Scientist: Which surface of the target, the ribosome maturation factor RimP from Porphyromonadaceae, does this 66-residue minibinder cover?

Target: MIDREQIVRIVSDYLSTGETFLVEVAIHPGNRILVELDSAQGVCIDECVALSRHIESQVDRDIEDYELEVGSTGLTSPLKVMRQWENCIDSELSVLLTNGMKETGRLITVAPEAIKLEVVRMVKPEGAKRKKPETQELTIVMADIKQAVRII

Starting binder: QLSEEEIEELFLEYLYRRGPARIRSPPARERRRRRRGEEELIVEIDEESLREFYEYFYRNVIEPLQ

This is the structural model for those sequences.
């Protein structure tokens, strides 16, 4: 049986010093190995080919056969790892909360426990006749986030 | 001002370096049946991802140059 953690180790060691990083390894029925990568600058096809060849050199098909797929995440795919969040600082995000509410705003800071979004709300100051836009900083606990995607 | 041909050349380079292609390596059992000596790598790009990527490219690369 193909061990997911073995693949994670192989990929992480291979990528340890570069701009490209591992987002996910999945093992699907039929020993279909999926490796998803990301990079702030994008993932070149040559990088995907090189990693594919490297994995094949480390995982013997004669012991247990497999299909291997290596590619980058989509532009609007949900964020999965901290480096993806970090690469989204100053970008507009759509953040779906576990309570079903959605917040849209510019990502200011990211930490393992929480993020800060800059959102614009229409508020009515005391004594004013009309609502006016107000920039607000919203702190969202990471555990309350169901999904976040980049808006492009 | 960029011509359509120039935009296409820029997009192909951008797609190669940053695009949503996936590299698939089929299982060895398919090669044994066909008696092939080397694995083939298959480049796959789905239509939706390609369209989304072109729109992003145009907005962020081409529009600033116009």
């Amino acid at each position: 049986m193909i061990d997911r953690e073995q693949i994670v180790r192989i990929v992480s060691d291979y990528l340890s010093t570069g701009e490209t990083f591992l987002v996910e390894v999945a093992i699907h029925p039929g020993n279909r190995i999926l490796v998803e990568l990301d990079s702030a600058q994008g993932v070149c096809i040559d990088e995907c080919v090189a990693l594919s060849r490297h994995i094949e050199s480390q995982v013997d098909r004669d012991i247990e056969d497999y299909e291997l797929e290596v590619g980058s995440t989509g532009l609007t795919s949900p964020l999965k790892v901290m480096r993806q969040w970090e690469n989204c600082i100053d970008s507009e995000l759509s953040v779906l909360l576990t309570n079903g509410m959605k917040e849209t705003g510019r990502l200011i800071t990211v930490a393992p426990e929480a993020i800060k979004l800059e959102v614009v709300r229409m508020v009515k100051p005391e004594g004013a006749k009309r609502k006016k836009p107000e920039t607000q900083e919203l702190t969202i606990v990471m555990a309350d986030i169901k999904q976040a995607v980049r808006i492009i | 001002q960029l011509s359509e041909e120039e935009i296409e050349e820029l997009f192909l380079e951008y797609l190669y370096r940053r695009g949503p292609a996936r590299i698939r390596s089929p299982p060895a059992r398919e090669r044994r049946r066909r008696r092939r000596g080397e694995e083939e790598l298959i480049v796959e790009i789905d239509e939706e991802s390609l369209r989304e990527f072109y729109e992003y490219f145009y907005r962020n690369v081409i529009e600033p140059l116009q």

Colleague: It covers an exposed strand edge, the neighboring helix and the loops around them. The binder's first strand pairs with target L68 and V70, and its first helix ends against target Q41 to D46. Its second helix lies by target R61 and D65, and its third reaches target L75, T76 and I152. All structures and outcomes here are computed rather than measured, with changes in binding judged by how a structure predictor scores each variant's interface.

Scientist: With the starting binder as the parent, what comes of P20M+S25Y+F53P?

Colleague: This candidate is far inferior by the score. The prediction cannot place it reliably on the target. In the parent, loop residue P20 grazes target S72, strand residue S25 hydrogen bonds to target E56, R61 and L68, and F53 in the third helix rests on target L75. Tyrosine may crowd the serine's site, and proline may disrupt the helix, but the three effects cannot be separated.

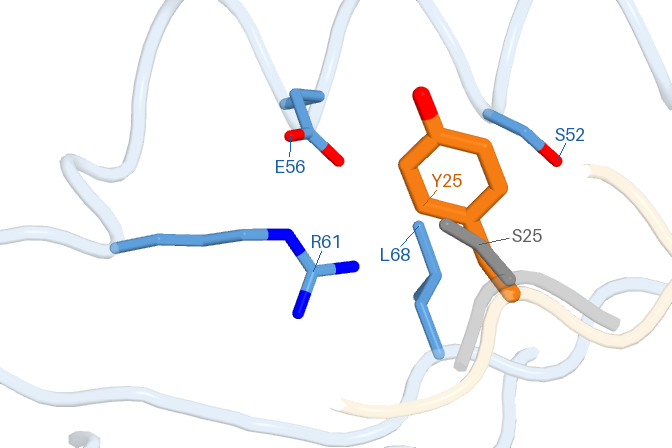
S25Y beside target S52, E56, R61 and L68, with the old side chain gray, the new one orange and target residues blue. These views use one predicted model apiece and draw its polar contacts as dashes; the discussion ignores those that don't recur across predictions.

Scientist: What about Y16E, in the first helix?

Colleague: It is computed to be unfavorable. The tyrosine lies across target C44, I45 and D46, hydrogen bonding to D46 and to the I45 backbone. Glutamate only brushes C44 and I45, and binder G19 loses its bond to target S72. Probably the ring's broad surface is missed, and a negative charge is a poor neighbor for D46.

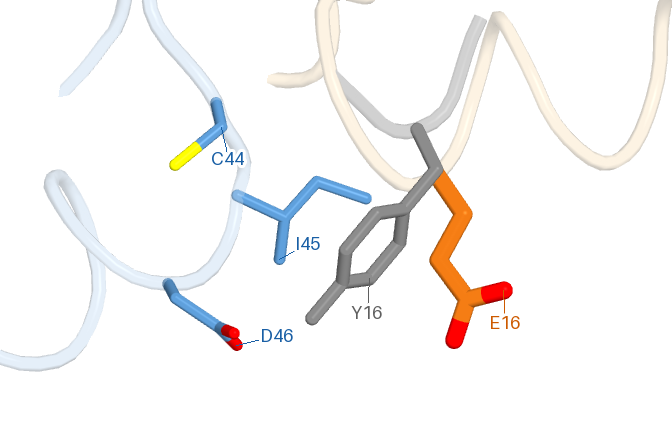
Y16E with target C44, I45 and D46.

Scientist: And R22I, on the first strand?

Colleague: The score is essentially unchanged. Arginine forms salt bridges with target E36 and E69, whereas isoleucine just leans on E69. Those bridges appear to add little, perhaps because exposed charges are nearly as well satisfied by water.

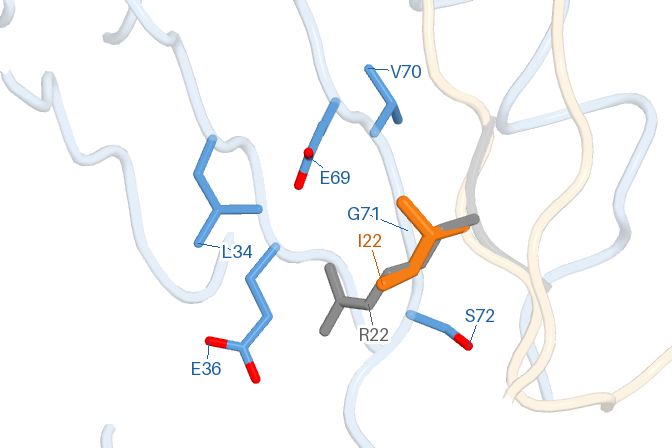
R22I with target L34, E36, E69 and V70 to S72.

Scientist: How does R17F fare?

Colleague: It is computed to be neutral. This first-helix position hydrogen bonds to target C44 through its backbone, which either residue can do. The ring adds contact with C44, while binder Y16 loses some with target D46, so the parent stays.

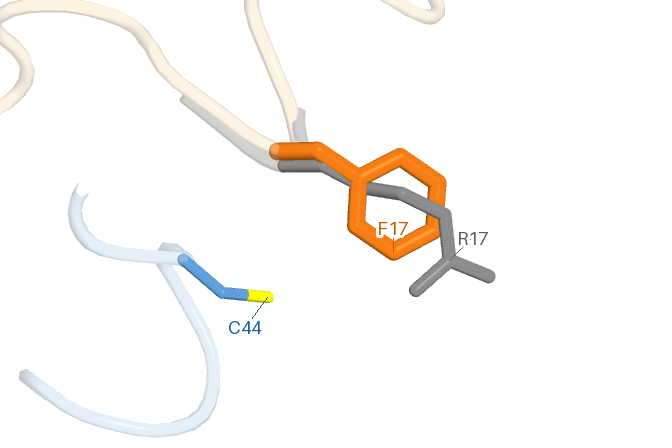
R17F next to target C44.

Scientist: What happens with R18F+I23F+L41F?

Colleague: The combination is inferior by the score. At the end of the first helix, F18 still touches target Q41 and G42 but lacks arginine's hydrogen bond to the Q41 backbone. On the strand, F23 trades target C48 for S52, keeping V49 and the backbone bond to V70. In a loop, F41 gives up leucine's hold on target V49 and R53. Binder V43 gains contact with target I45, but binder Y16 and A21 lose interactions there. The added bulk may unsettle the fit, though no single ring can be blamed.

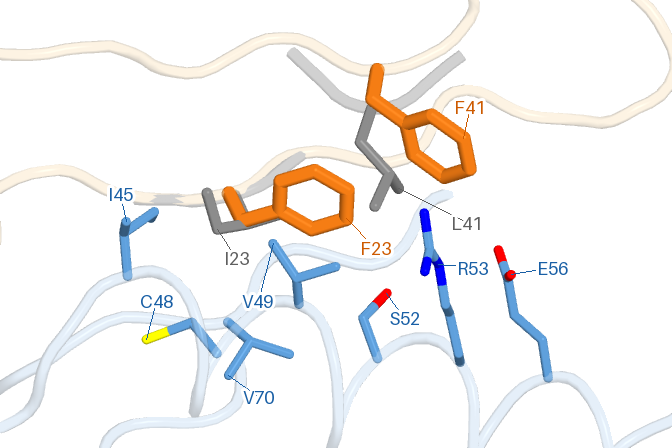
I23F and L41F among target I45, C48, V49, S52, R53 and V70.

Scientist: What does S25N do?

Colleague: By the score, it ties with the parent. Asparagine preserves serine's bonds to target E56, R61 and the L68 backbone, adds one to S52 and nestles against L68. Either small polar residue seems to suit this site, and the extra contacts bring no predicted gain.

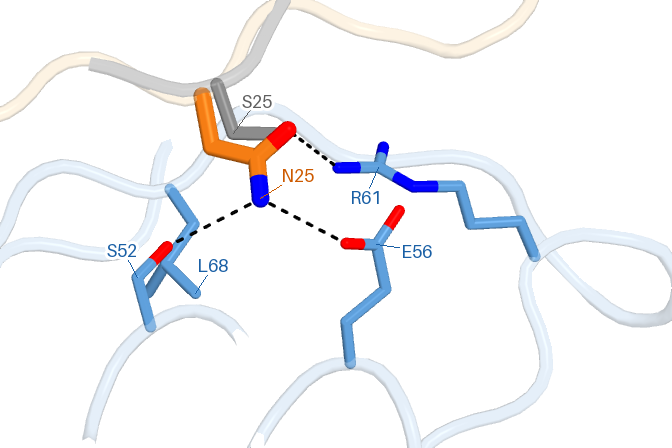
S25N with target S52, E56, R61 and L68.

Scientist: How about A28E+E39K+R59K?

Colleague: Together they make no appreciable difference to the score. In the second helix, E28 keeps the backbone bond to target D65 but loses alanine's contact with R61. Loop residue K39 removes a negative charge near target E56 and only skims R53. Position 59, in the third helix, hardly reaches target I152 either way. Binder R22 also gains a bond to the target S72 backbone, yet the parent is retained.

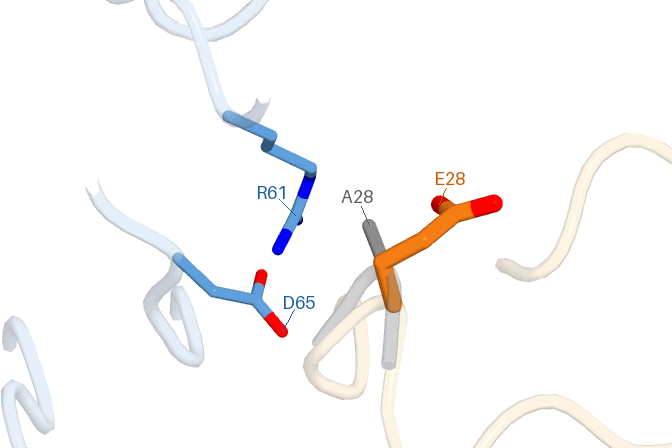
A28E near target R61 and D65.

Scientist: And A28E alone?

Colleague: That is computed to be neutral too. The bond to target D65 persists, as it needs only the backbone. Glutamate forms no salt bridge with target R61, and binder P26 and L41 lose contacts with target R61 and R53, respectively, at no evident cost.

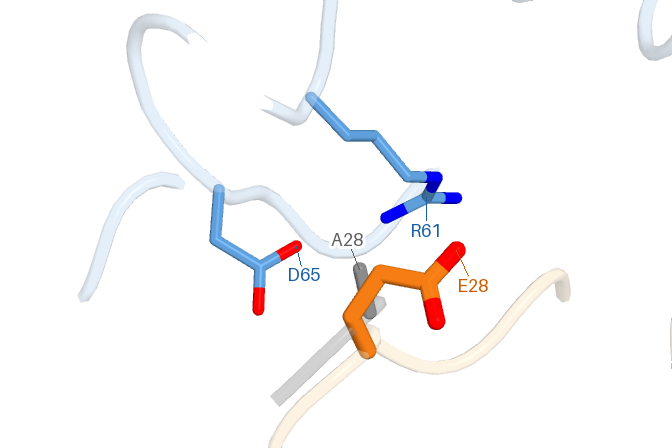
The single mutation A28E with target R61 and D65.

Scientist: What is the outcome for R22F?

Colleague: It is computed to be favorable, and this candidate becomes the parent. The salt bridges go, but the ring spreads over target L34 and the stretch from E69 to T73. Binder A21 also gains a backbone hydrogen bond with target S72, extending the strand pairing. Since isoleucine gave no gain, being nonpolar is apparently not enough. A broad, flat ring seems to fit the shallow surface around target G71, which has no side chain in the way.

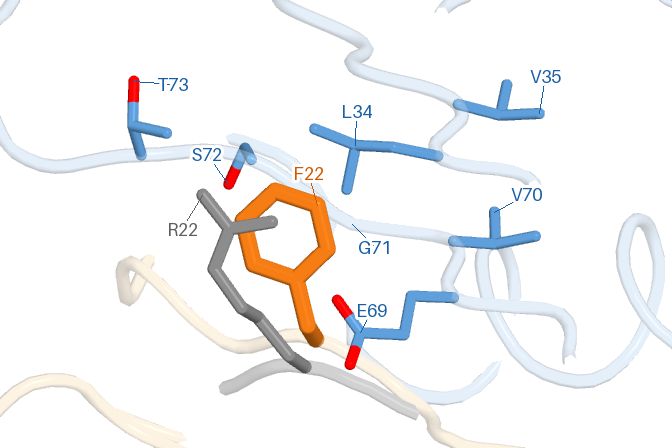
R22F with target L34, V35 and E69 to T73.

Scientist: On that parent, how does Y16R do?

Colleague: It is strongly unfavorable in the computation. Arginine keeps the backbone bond to target I45 and forms a salt bridge with D46, but the ring's packing across C44 to D46 disappears, as does the bond between binder A21 and target S72. With both charges faring poorly here, I infer that the tyrosine's shape matters more than charge pairing.

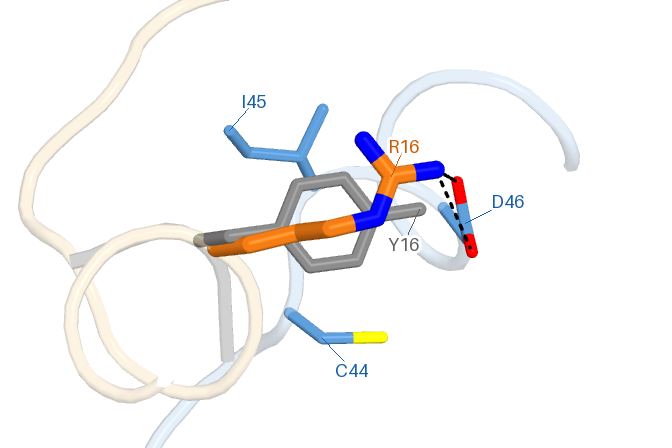
Y16R with target C44, I45 and D46.

Scientist: What about P27S+A28D+E39G?

Colleague: This candidate is superior by the score, so all three mutations carry forward. Loop residue S27 retains proline's contact with target Y66 but not E67. D28 keeps the backbone bond to target D65 and now rests against R61. G39 replaces a salt bridge to target R53 with a backbone hydrogen bond, and binder S25 adds a backbone bond to target R61.

However, D28 sits near the acidic D62 and D65 of the target, and binder R29 and R31 lose their salt bridges to target D65 and E56. Replacing proline and introducing glycine may let the backbone settle better, but the contacts don't clearly explain the gain, and no one mutation can take the credit.

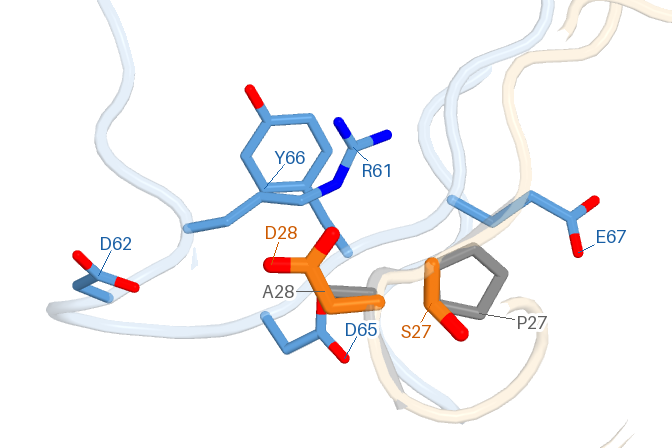
A28D and P27S with target R61, D62, D65, Y66 and E67.

Scientist: Where does Y16R+F22I+D28R land?

Colleague: It lands far below the parent by the score. R16 exchanges the tyrosine's packing for a salt bridge with target D46, and I22 keeps only E69 from the surface phenylalanine covered. R28 turns a likely repulsion from target D62 into a salt bridge. Binder P20 comes away from target T73 and G74, and A21 loses its bond to target S72. Two new salt bridges evidently don't compensate, though this candidate cannot apportion the loss.

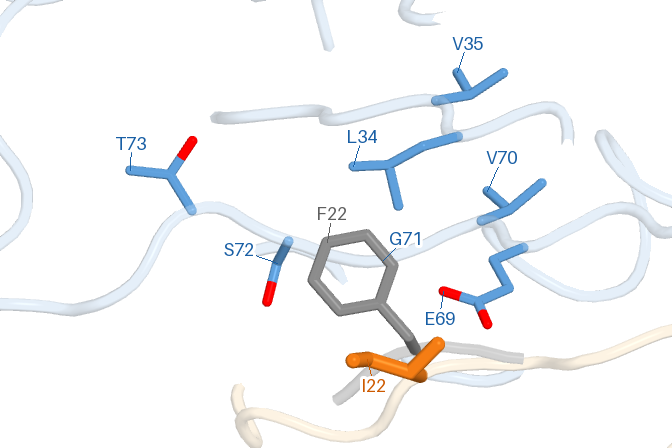
F22I with target L34, V35 and E69 to T73.

Scientist: And Y16R by itself on the current parent?

Colleague: Again it is computed to be strongly unfavorable. Of the tyrosine's interactions, only the backbone bond to target I45 survives, this time without a salt bridge. Binder P20 and A21 also lose their hold on target S72 to G74, which suggests that the tyrosine helps position the following loop.

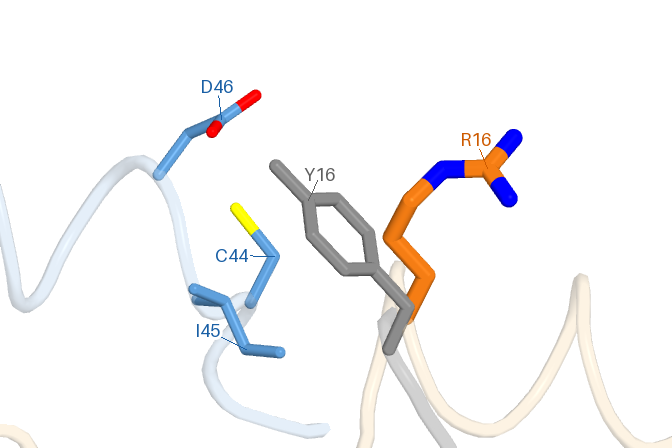
The single mutation Y16R beside target C44, I45 and D46.

Scientist: What about F22I by itself?

Colleague: It is much inferior by the score. Isoleucine touches target E69 but leaves L34 and V70 to T73 uncovered, and the same P20 and A21 contacts vanish. Isoleucine matched arginine earlier, presumably because neither covers that surface. Removing either ring, at 16 or 22, is thus enough for a large predicted loss.

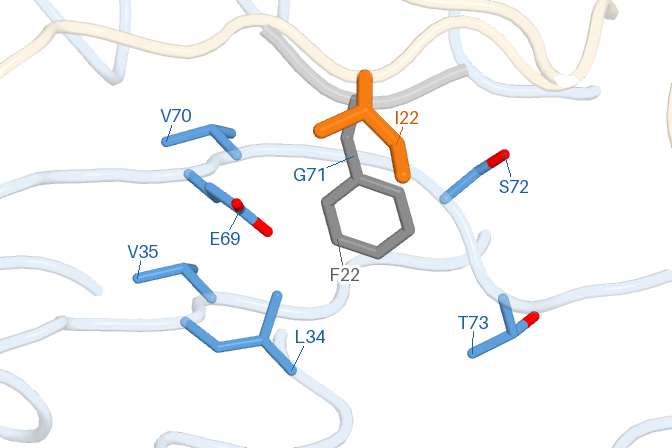
The single mutation F22I beside target L34, V35 and E69 to T73.

Scientist: How does P26H, just past the first strand, turn out?

Colleague: The computed effect is severely unfavorable. No trustworthy arrangement of the complex emerges. Proline's backbone hydrogen bonds to target R61, which histidine could do in principle, so that contact doesn't explain the result. The rigid proline may shape the turn into the second helix.

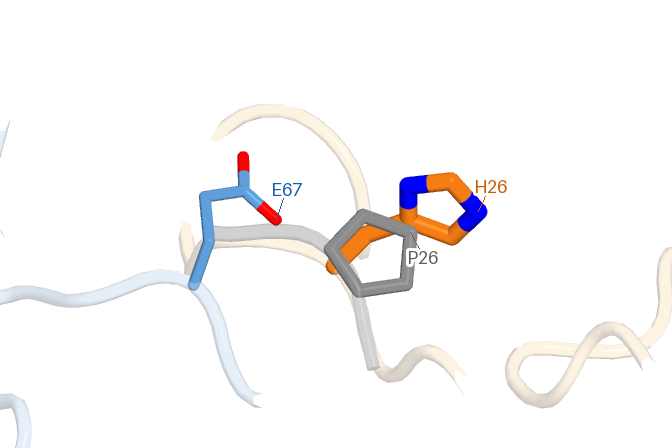
P26H near target E67.

Scientist: And L41Y?

Colleague: It comes out level with the parent by the score. Leucine lies against V49 and R53 on the target helix, while tyrosine retains only V49. This position seems to accommodate a larger side chain without profiting from it, and leucine stays.

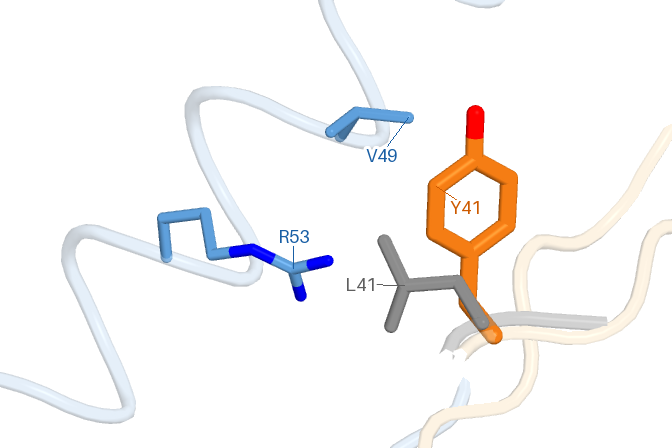
L41Y with target V49 and R53.

Scientist: What does R18L give?

Colleague: That mutation is computed to be unfavorable. Leucine still touches target G42, but it loses Q41 and cannot donate arginine's hydrogen bond to that backbone. Binder Y16 slips off target C44, and P20 off T73 and G74, although binder R59 gains a bond to target I152. Phenylalanine lacked the Q41 bond too, so a long hydrogen bond donor probably suits this position.

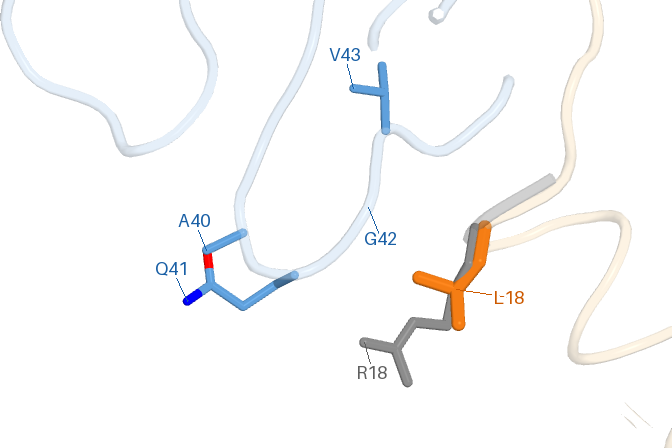
R18L with target A40, Q41, G42 and V43.

Scientist: How about Y16R+D28R+E52I?

Colleague: By the score, it is far inferior. R16 and R28 form salt bridges with target D46 and D62, and binder R31 regains one with target E56. Yet the tyrosine's packing is gone, along with the P20 and A21 contacts. In the third helix, I52 loses glutamate's hydrogen bond to target T76 and scarcely meets T76 or I152. Y16R alone causes a large drop, so the other two mutations cannot be judged here.

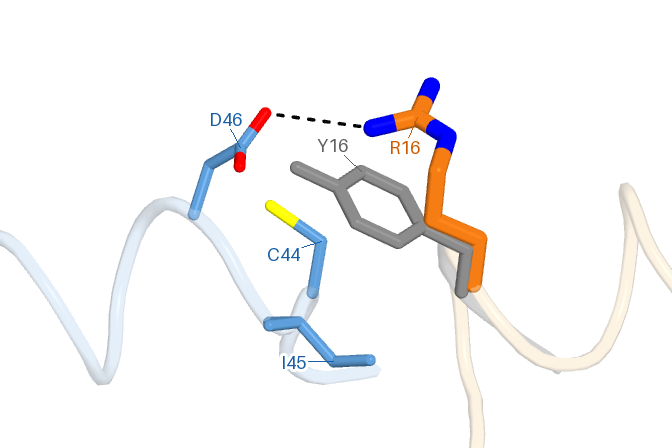
Y16R against target C44, I45 and D46.

Scientist: Which design is best overall?

Colleague: The one carrying R22F+P27S+A28D+E39G. It is far superior to the starting binder by the score, and its interface is predicted with confidence.

Final binder: QLSEEEIEELFLEYLYRRGPAFIRSPSDRERRRRRRGEGELIVEIDEESLREFYEYFYRNVIEPLQ

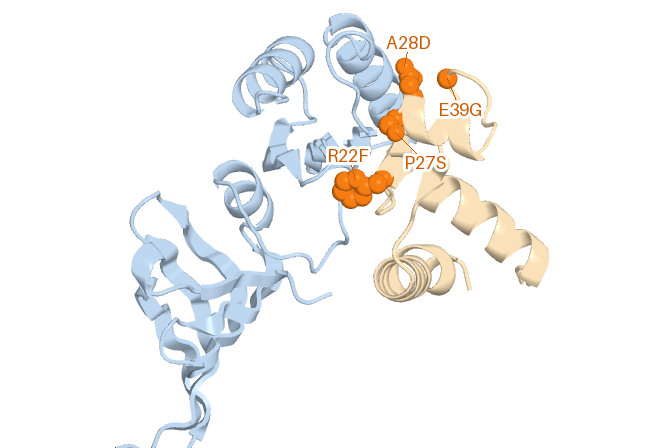
The whole final complex, with the target pale blue, the binder pale orange and side chains that differ from the start as orange spheres.

Scientist: So what does this target want from a binder?

Colleague: The predictions favor a strand paired with target L68, V70 and S72, supported by two aromatic residues: binder Y16 across target C44 to D46, and binder F22 over target L34 and E69 to T73. They also favor arginine at binder position 18 for the target Q41 backbone, proline at 26, and S27, D28 and G39 as a set. Serine or asparagine serves at 25, while 17 and 41 tolerate the aromatics tried singly. Binder I23 against the target helix, and E52, F53 and Y56 around target L75, T76 and I152, complete the interface, though none is tested alone.

The predictions argue against a charged residue at 16, isoleucine in place of the ring at 22, leucine at 18 and histidine at 26. Although this target surface is rich in acidic residues, they favor close aromatic packing and backbone hydrogen bonds over added salt bridges.